# Reading a nanobody interface, one mutant at a time

The target is a zinc-binding dehydrogenase from Gammaproteobacteria, possibly just one domain of it. The binder is a nanobody of 114 residues. Every structure and every effect on binding described here was computed by a prediction model, not measured in a laboratory.

Target sequence: AHAVRRAEIKAEQNVLVIGAGPSGLATAAIARAKGAHVVVADIDCQRRQHVVDHLAINVFDPTQEGFIAALSEVFGGELACVVLDATG

Starting nanobody: QVQLVESGGGLVQAGGSLRLSCAASGSSIKYYFSGWYRQAPGKQRELVAAINNDGLTKYADSVKGRFTLSRDNAKNTVYLQMNSLKPEDTAVYYCNVGDYGRYWGQGTQVTVSS

A model of the two together, with the target as the first chain:
């Protein structure tokens, strides 16, 4: 919630959350609740599964080939408007 | 823009099976979190099954072991195989592609009679 409020996330924005730990999951959930188009990225499969289990949003492994292309496609050919680093 | 066409719904007796299909056009579904939701009269829409672009899946507890989600990227189609159907499974089933209801089908009715 703190990162989302600090970044002033708004509806229809393309938001990339880097990191799917507790802070990242909370950030993604709040951004989604505000109507943003949210993608989460994490290299850890168990953390990606946690996003799948609790949120209905795209989650990617940023080290996989094609990550940038997939991200661009999900964001409708546009870049992320906001990038939130929740690795920490 | 992604357009979604659901098919495969209908009336079936308890214990029976149905296979729902969701054919997508306008974009490749391989990039998207996608799956199926359902809504019974007077109830909130609930997630039934979903698949992430990397193949990770989630099923609602009420359907685990009975429903199987699959995706055919070449046909740009998501399927829901529903076995051992119960009257409680009666609902309108909606295909969803993308986050937070971005692309939805019109819904297909599934009615399971006792």
């Amino acid at each position: 919630a703190h990162a989302v409020r600090r970044a002033e996330i708004k509806a229809e924005q393309n938001v990339l959350v880097i990191g799917a730990g507790p802070s990242g999951l909370a950030t993604a959930a709040i951004a989604r609740a505000k109507g943003a188009h949210v993608v989460v990225a994490d290299i850890d499969c168990q953390r990606r599964q946690h996003v799948v289990d609790h949120l209905a949003i795209n989650v990617f492994d940023p080290t996989q080939e094609g990550f940038i292309a997939a991200l661009s496609e999900v964001f409708g050919g546009e870049l992320a408007c906001v990038v939130l680093d929740a690795t920490g | 823009q992604v357009q979604l066409v659901e098919s495969g719904g209908g009336l079936v007796q308890a214990g029976g099976s149905l296979r729902l299909s969701c054919a997508a056009s306008g974009s490749s579904i391989k990039y998207y979190f996608s799956g199926w939701y359902r809504q019974a009269p007077g109830k909130q829409r609930e997630l039934v099954a979903a698949i992430n672009n990397d193949g990770l899946t989630k099923y609602a507890d009420s359907v685990k072991g009975r429903f199987t989600l699959s995706r055919d990227n070449a046909k740009n189609t998501v399927y829901l195989q529903m076995n051992s159907l119960k009257p409680e499974d009666t609902a309108v089933y909606y295909c969803n592609v993308g986050d937070y209801g971005r692309y939805w089908g019109q819904g297909t009715q599934v009615t399971v009679s006792s």

Residues are numbered sequentially along each chain, not by an antibody scheme.

The starting design lay across helices, loops and a strand of the target, using all three of its binding loops. In CDR1, Ser27 and Tyr32 hydrogen-bonded to target Glu73, Tyr31 covered target Ala70 and Glu73, and Phe33 sat among target Val52, Ala56, Ile57 and Asn58. In CDR2, Asp54 formed a salt bridge with target Arg48, Leu56 rested on a largely greasy patch around target Cys45 and Val52, and Lys58 lay beside target Asp53. In CDR3, Asp99 and Arg102 met target His37, while Tyr100 leaned on target Arg32.

Each mutant below was built on the best design so far, called the baseline.

## 1. Tyr31→Phe + Phe33→Trp

Both substitutions fell in CDR1. Tyr31 packed against target Ala70 and Glu73; Phe33 filled the space around target Val52, Ala56, Ile57 and Asn58, and its backbone hydrogen-bonded to Asn58.

This pair was predicted to be a large setback, and the baseline stayed. The model never settled on a reliable placement, so there are no new contacts to read. Tryptophan's extra bulk at position 33 may have been hard to accommodate.

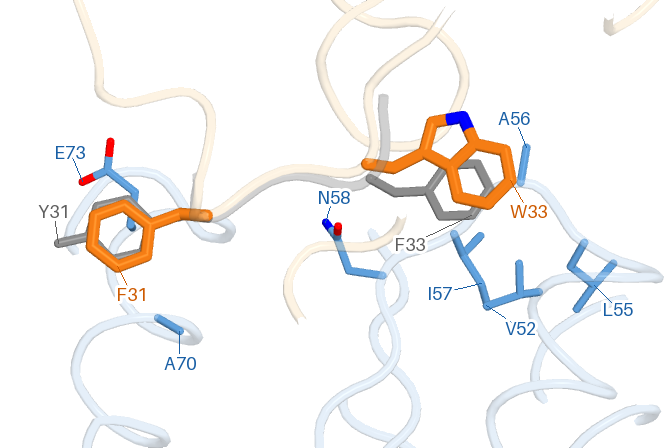
Close-up of Phe33→Trp and Tyr31→Phe, with old side chains in gray, new ones in orange and target residues, including Val52, Ile57, Ala70 and Glu73, in blue. These views use one predicted model apiece and draw its polar contacts as dashes; the text counts only contacts that most of the models share.

## 2. Phe33→Tyr + Asp99→Tyr

Phe33 had the contacts just described. Asp99, in CDR3, rested against target His37.

The predicted effect was strongly unfavorable for binding, so the baseline was kept. Again the modelled position was too uncertain to interpret. One possible factor is the hydroxyl that tyrosine brings to position 33, a polar group facing mostly nonpolar neighbors.

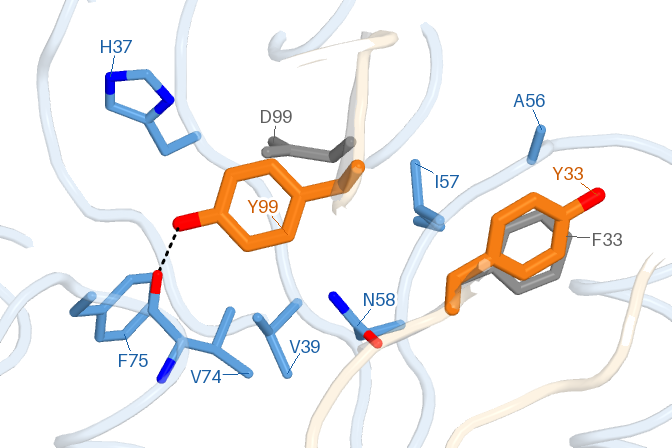
Close-up of Asp99→Tyr and Phe33→Tyr near target His37, Ala56, Ile57, Asn58 and Val74.

## 3. Lys58→Phe + Arg102→Tyr

Lys58, in CDR2, packed on target Val52 and Asp53, and its side chain hydrogen-bonded to the backbone of Asp53. Arg102, in CDR3, packed on target His37 and reached the backbone of Val74 with a hydrogen bond.

The double mutant was thought to leave the binder far less able to bind the target, and it was set aside. No trustworthy contacts emerged. Phenylalanine cannot supply lysine's positive charge beside the acidic Asp53, which may have contributed.

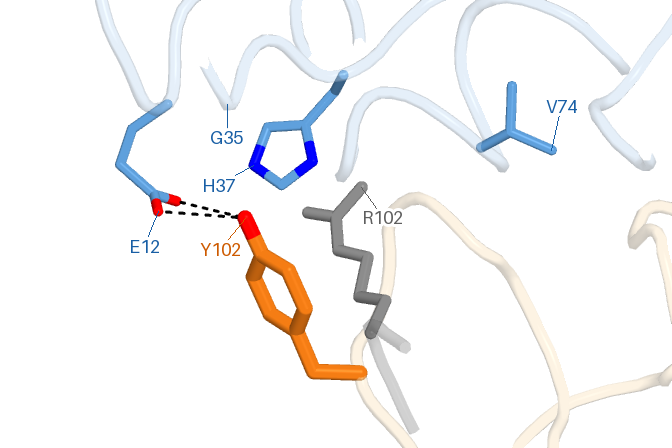
Close-up of Arg102→Tyr near target Glu12, Gly35, His37 and Val74.

## 4. Tyr31→Ala + Thr57→Tyr

Tyr31 still covered target Ala70 and Glu73. Thr57, in CDR2, hydrogen-bonded to target Gln49 through its backbone.

With both substitutions, predicted affinity fell steeply, and the baseline did not change. The model gave no dependable view of the new residues. Alanine is probably too small to replace the surface that tyrosine offered at position 31.

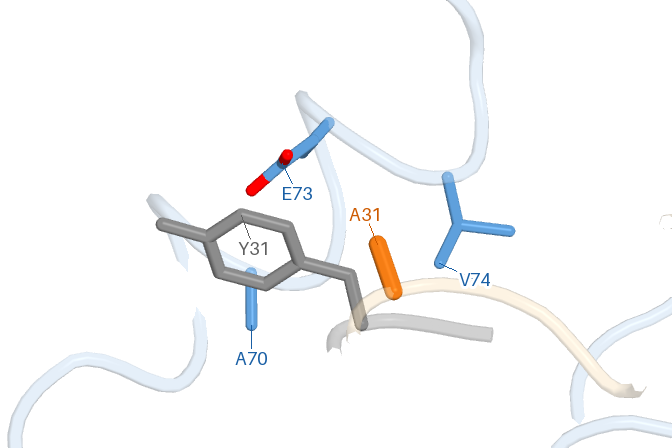
Close-up of Tyr31→Ala near target Ala70, Glu73 and Val74.

## 5. Tyr31→Gln + Arg102→Asn

This mutant changed Tyr31, on target Ala70 and Glu73, together with Arg102, on target His37 and the backbone of Val74.

It may well bind the target much less avidly, according to the prediction, and was not carried forward. Its placement was also unresolved. Glutamine is polar but has no aromatic ring, so it may cover Ala70 and Glu73 less well.

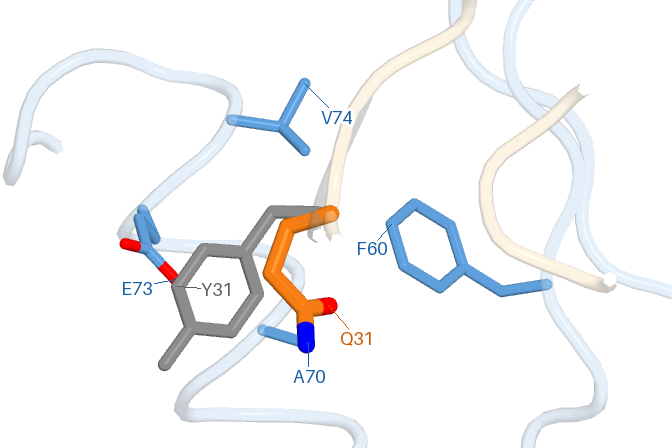
Close-up of Tyr31→Gln near target Phe60, Ala70, Glu73 and Val74.

## 6. Phe33→Leu + Tyr100→Glu

Phe33 occupied its pocket of target Val52, Ala56, Ile57 and Asn58. Tyr100, in CDR3, packed on target Arg32.

This pair was predicted to be a large improvement and became the new baseline. Leu33 kept every contact of the phenylalanine, including the backbone hydrogen bond, while Glu100 formed a salt bridge with Arg32. Arg102 gained a hydrogen bond to target His37, and Ser27 lost its bond to Glu73. The opposite charges at Glu100 and Arg32 offer a plausible reason, though the two substitutions were not separated.

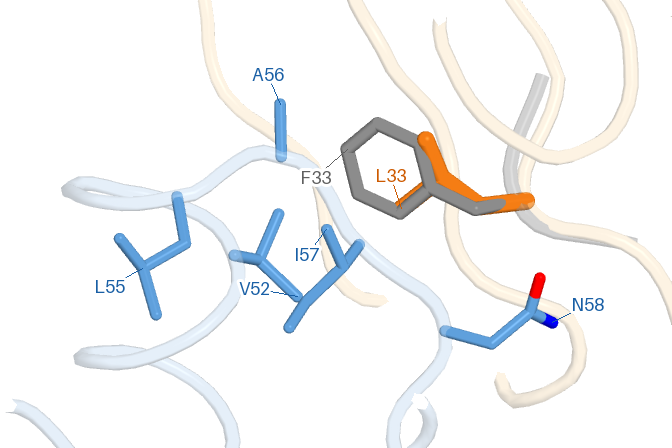
Close-up of Phe33→Leu near target Val52, Leu55, Ala56, Ile57 and Asn58.

## 7. Tyr32→Trp + Asp99→Gly

In the new baseline, Tyr32 packed on target Val74 and its side chain hydrogen-bonded to the backbone of Glu73. Asp99 hydrogen-bonded to target His37.

The predicted effect was plainly favorable for binding, and both substitutions were carried forward. Trp32 still packed on Val74, while Gly99 made only faint contact with target Ala56. Ser27 regained its bond to Glu73 and Leu56 again reached Cys45, but the Glu100–Arg32 salt bridge and two hydrogen bonds from Arg102, to target Asn14 and His37, disappeared. This mixed exchange does not clearly explain the gain.

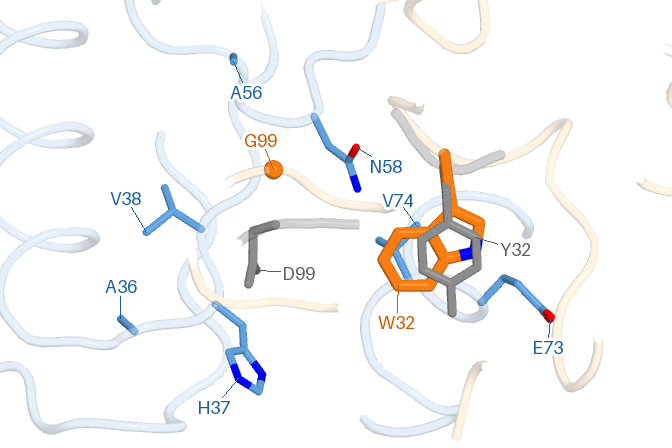
Close-up of Tyr32→Trp and Asp99→Gly near target His37, Ala56, Glu73 and Val74.

## 8. Asn53→Ser + Gly101→Asn

Asn53, in CDR2, packed on target Phe60. Gly101, in CDR3, came only marginally close to target His37.

The variant was thought to leave the binder better able to bind the target, by a plain margin, and it became the baseline. Ser53 kept only light contact with target Val59 and Phe60. Asn101's side chain hydrogen-bonded to the backbone of target Arg32 and Ala36 and packed on Gly35, while Glu100 now packed on Arg32. A polar side chain where glycine had none probably helped.

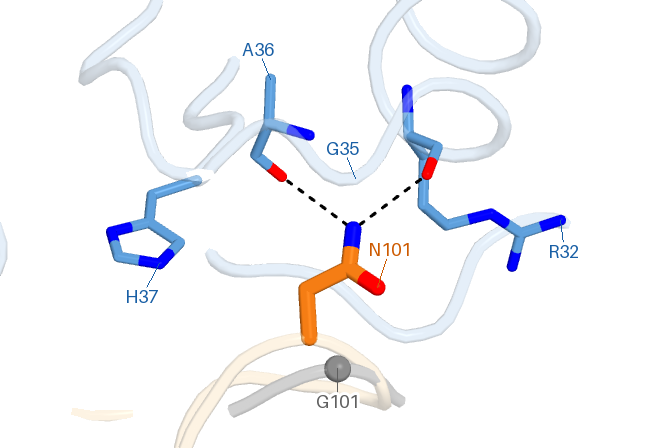
Close-up of Gly101→Asn near target Arg32, Gly35, Ala36 and His37.

## 9. Tyr31→Asn + Asp54→Asn

Tyr31 covered target Ala70 and Glu73, and Asp54 held its salt bridge with target Arg48.

With this pair, predicted affinity dropped sharply, and the baseline remained. Asn31 picked up several contacts, including hydrogen bonds to target Asn58 and Glu73, but Asn54 only grazed Arg48 and its neighbors. Ser27 also lost Glu73, and Leu56 lost Cys45. Asparagine is uncharged, so the salt bridge could not survive, a likely part of the cost.

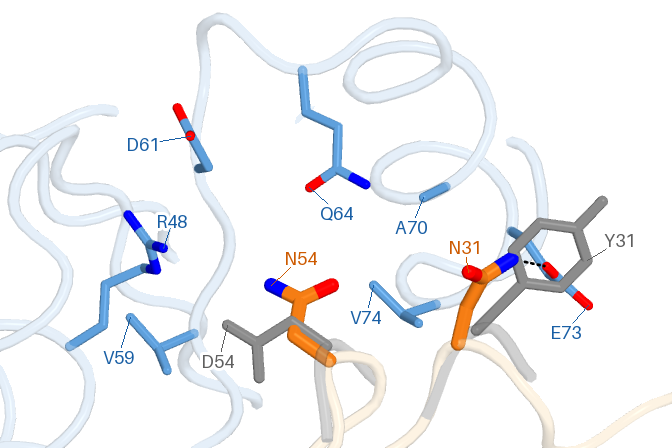
Close-up of Tyr31→Asn and Asp54→Asn near target Arg48, Val59, Ala70 and Glu73.

## 10. Ser27→Arg + Tyr31→Gly

Ser27 hydrogen-bonded to target Glu73, next to where Tyr31 packed on Glu73 and Ala70.

The mutant may well bind the target far less avidly, by the model's estimate, so it was dropped. Arg27 made only slight contact with Glu73 despite its opposite charge. Gly31 kept a backbone hydrogen bond to target Asn58 but had no side chain to cover Ala70, probably one source of the loss.

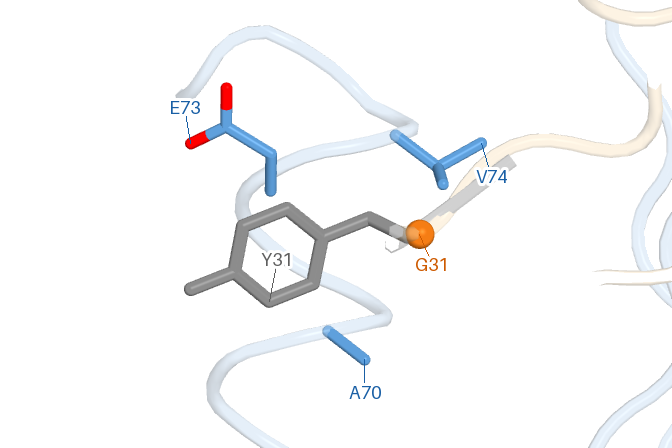
Close-up of Tyr31→Gly near target Ala70, Glu73 and Val74.

## 11. Ser28→Asp + Lys58→Arg

Ser28, in CDR1, sat at the fringe of target Glu73. Lys58 packed on target Asp53.

This pair was predicted to be a wash, and the baseline was retained. Arg58 packed on target Val52 and Asp53 and hydrogen-bonded to the backbone of both. Asp28 gained a backbone hydrogen bond to Glu73 but placed a second negative charge near it. The two effects may have offset each other.

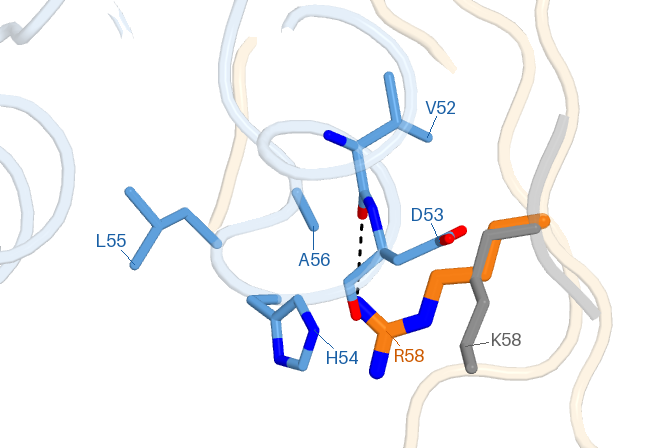
Close-up of Lys58→Arg near target Val52, Asp53, His54, Leu55 and Ala56.

## 12. Gly26→Ala + Ser53→Tyr

Gly26 touched target Glu73 only lightly, as Ser53 did target Val59 and Phe60.

The predicted effect was plainly unfavorable for binding, and the substitutions were not kept. Tyr53 packed on target Phe60 and Gln64 and hydrogen-bonded to Gln64, while Ala26 had no lasting contact. Elsewhere, Ser27 lost Glu73 and Leu56 lost Cys45. The larger side chain may have won its contacts at the expense of others.

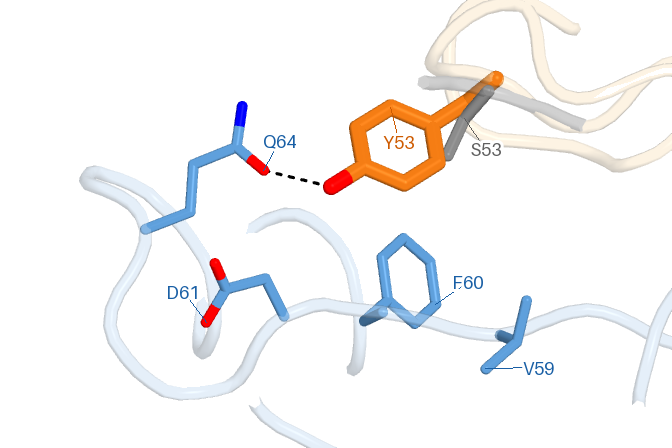
Close-up of Ser53→Tyr near target Val59, Phe60, Asp61 and Gln64.

## 13. Lys58→Ser + Gly99→Phe

Lys58 lay on target Asp53, and Gly99 was barely within reach of target Ala56.

This variant was thought to leave the binder much less able to bind the target, and the baseline held. Phe99 packed on target Ala56, Ile57 and Asn58, but Ser58 left Asp53 altogether. Ser27 lost its bond to Glu73, Glu100 its packing on Arg32, and Asn101 its bond to the Arg32 backbone. A bulky ring at position 99 may have disturbed its surroundings.

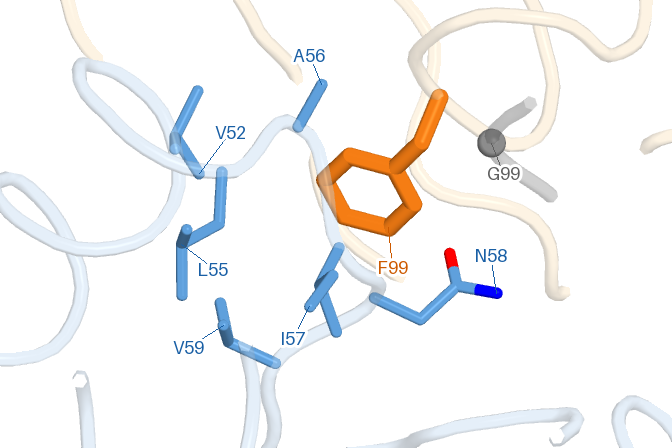
Close-up of Gly99→Phe near target Val52, Ala56, Ile57, Asn58 and Val59.

## 14. Tyr31→Phe + Gly99→Arg

Tyr31 packed on target Ala70 and Glu73; Gly99 had only its slight contact with target Ala56.

Predicted affinity fell heavily with these substitutions, and neither was adopted. Phe31 kept the same packing. Arg99 touched target Arg32 and Ala56 and hydrogen-bonded to the backbone of Leu55, while Asn101 lost its bond to the Arg32 backbone and its packing on Gly35. Two positive charges side by side, Arg99 and Arg32, are a likely problem.

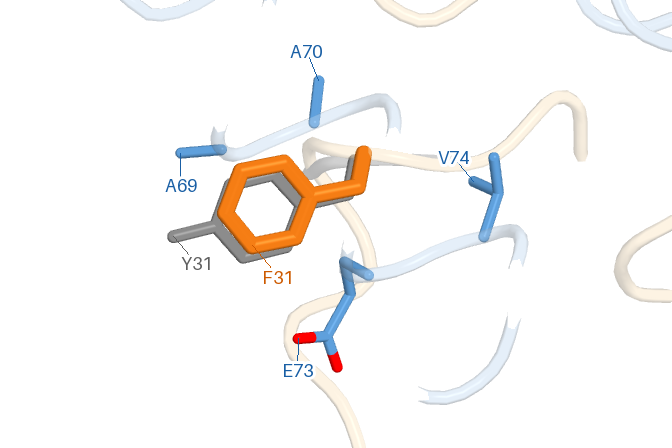
Close-up of Tyr31→Phe near target Ala69, Ala70, Glu73 and Val74.

## 15. Tyr31→Met + Asn52→Ile

Tyr31 had its usual partners, target Ala70 and Glu73. Asn52, in CDR2, packed on target Val52 and hydrogen-bonded through its side chain to the backbone of Val59.

The mutant may well bind the target far less avidly, the model suggested, and the baseline stood. Met31 packed on Phe60 as well as Ala70 and Glu73, and Ile52 still packed on Val52. But isoleucine's side chain cannot hydrogen-bond, so the link to Val59 was gone, which may account for some of the loss.

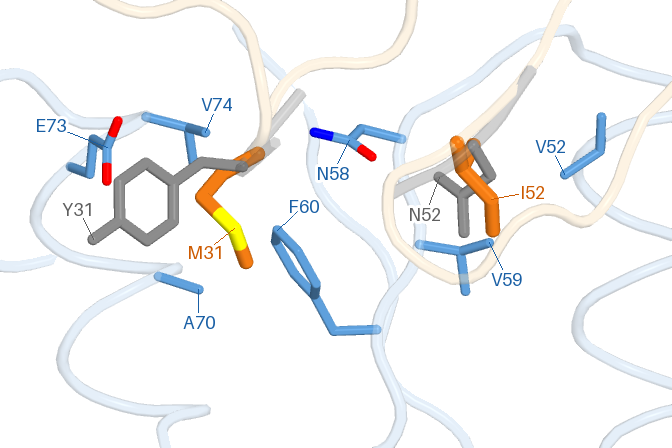
Close-up of Tyr31→Met and Asn52→Ile near target Val52, Val59, Phe60, Ala70 and Glu73.

## 16. Ser28→Arg + Asp54→Trp

Ser28 was at the edge of target Glu73, and Asp54 paired with target Arg48.

This was predicted to be a large setback, leaving the baseline in place. Arg28 gained a salt bridge with Glu73, and Trp54 packed on Arg48 and target Val59. Yet Asn52 lost its contacts with Val52 and Val59, and Leu56 lost Cys45. Tryptophan covers Arg48 but cannot balance its charge, a probable weakness.

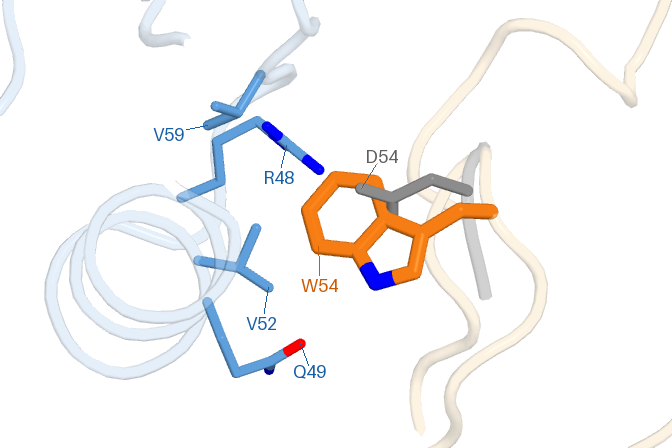
Close-up of Asp54→Trp near target Arg48, Gln49, Val52 and Val59.

## 17. Leu33→Ile + Leu56→Tyr

Leu33 sat among target Val52, Ala56, Ile57 and Asn58. Leu56, in CDR2, packed on target Cys45, Arg48 and Gln49.

The predicted effect was strongly unfavorable for binding, so both leucines stayed. The nanobody shifted on the target: Ile33 packed only on Asn58 and Tyr56 only on Gln49, while Thr57 lost its backbone bond to Gln49. Tyrosine is bulkier and more polar than leucine, which may suit the spot near Cys45 poorly.

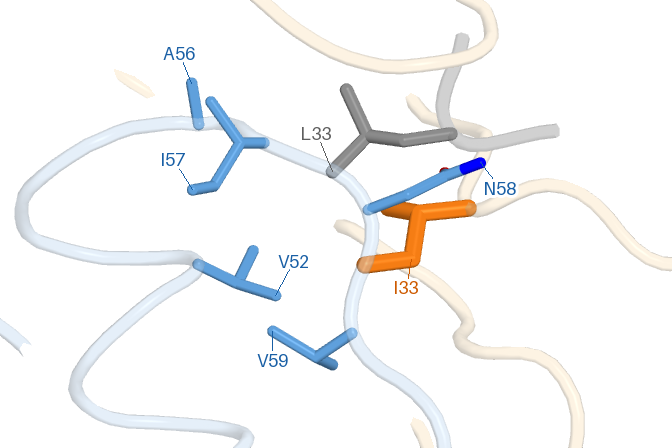
Close-up of Leu33→Ile near target Val52, Ala56, Ile57, Asn58 and Val59.

## 18. Asp54→Trp + Arg102→Ile

Asp54 held target Arg48 by its salt bridge. Arg102 packed on target His37 and hydrogen-bonded to the backbone of Val74.

The variant was thought to leave the binder far less able to bind the target, and it was not taken up. The model offered no reliable placement. Both substitutions removed a charge, and isoleucine cannot make arginine's hydrogen bond, so lost polar contacts are a reasonable suspicion.

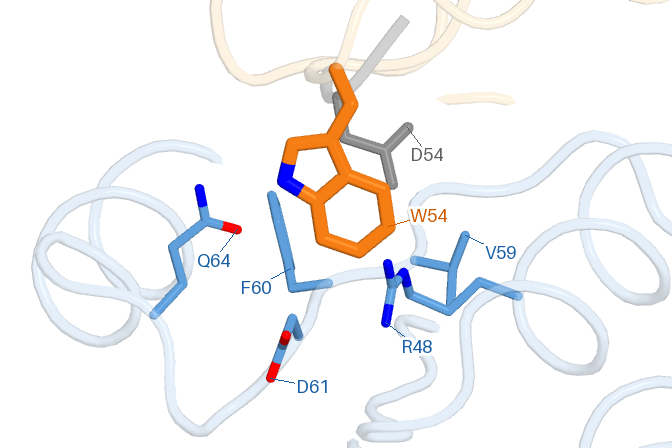
Asp54→Trp laid onto the earlier design's pose, near target Arg48, Val59, Phe60, Asp61 and Gln64.

## The design that came out ahead

The best design overall was the baseline set by the eighth mutant. It carries Tyr32→Trp, Phe33→Leu, Asn53→Ser, Asp99→Gly, Tyr100→Glu and Gly101→Asn, and its predicted binding is far better than the start's.

Final sequence: QVQLVESGGGLVQAGGSLRLSCAASGSSIKYWLSGWYRQAPGKQRELVAAINSDGLTKYADSVKGRFTLSRDNAKNTVYLQMNSLKPEDTAVYYCNVGGENRYWGQGTQVTVSS

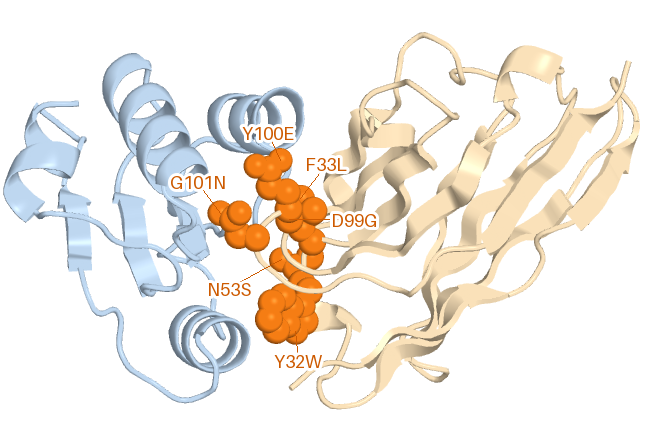
The whole final complex, with the target in pale blue, the binder in pale orange and the side chains that differ from the start as orange spheres.

## What this target wants from a binder

The predictions favor a tyrosine at binder position 31, over target Ala70 and Glu73. Phe, Ala, Gln, Asn, Gly and Met all appeared in much weaker mutants, though always with a partner substitution. At position 33, leucine suits the pocket around target Val52, Ala56 and Ile57; Trp, Tyr and Ile fared badly, again in pairs.

Charge matters across CDR2. Asp54 should stay acidic to face target Arg48, since both Asn and Trp came with large losses. Position 58 seems to want a positive side chain near target Asp53: Arg was tolerated, while Phe and Ser were not. Keeping Asn52, with its bond to the Val59 backbone, and Leu56, near Cys45, looks prudent, though each was tested only once. Position 53 is better small than as tyrosine.

In CDR3, the favored pattern is Gly99, Glu100, Asn101 and Arg102. Bulky residues at 99 (Tyr, Phe, Arg) accompanied large losses. Glu100 places an acid near target Arg32, although its salt bridge is absent from the final model. Asn101 reaches the target's backbone, and Arg102 serves target His37 and Val74 better than Tyr, Asn or Ile appeared to.

Above all, avoid trading an established charge pair or a well-filled greasy contact for new surface: several mutants here gained contacts and were still predicted to bind less well. Because every substitution was tested in a pair, each of these lessons is a strong hint, not an isolated proof.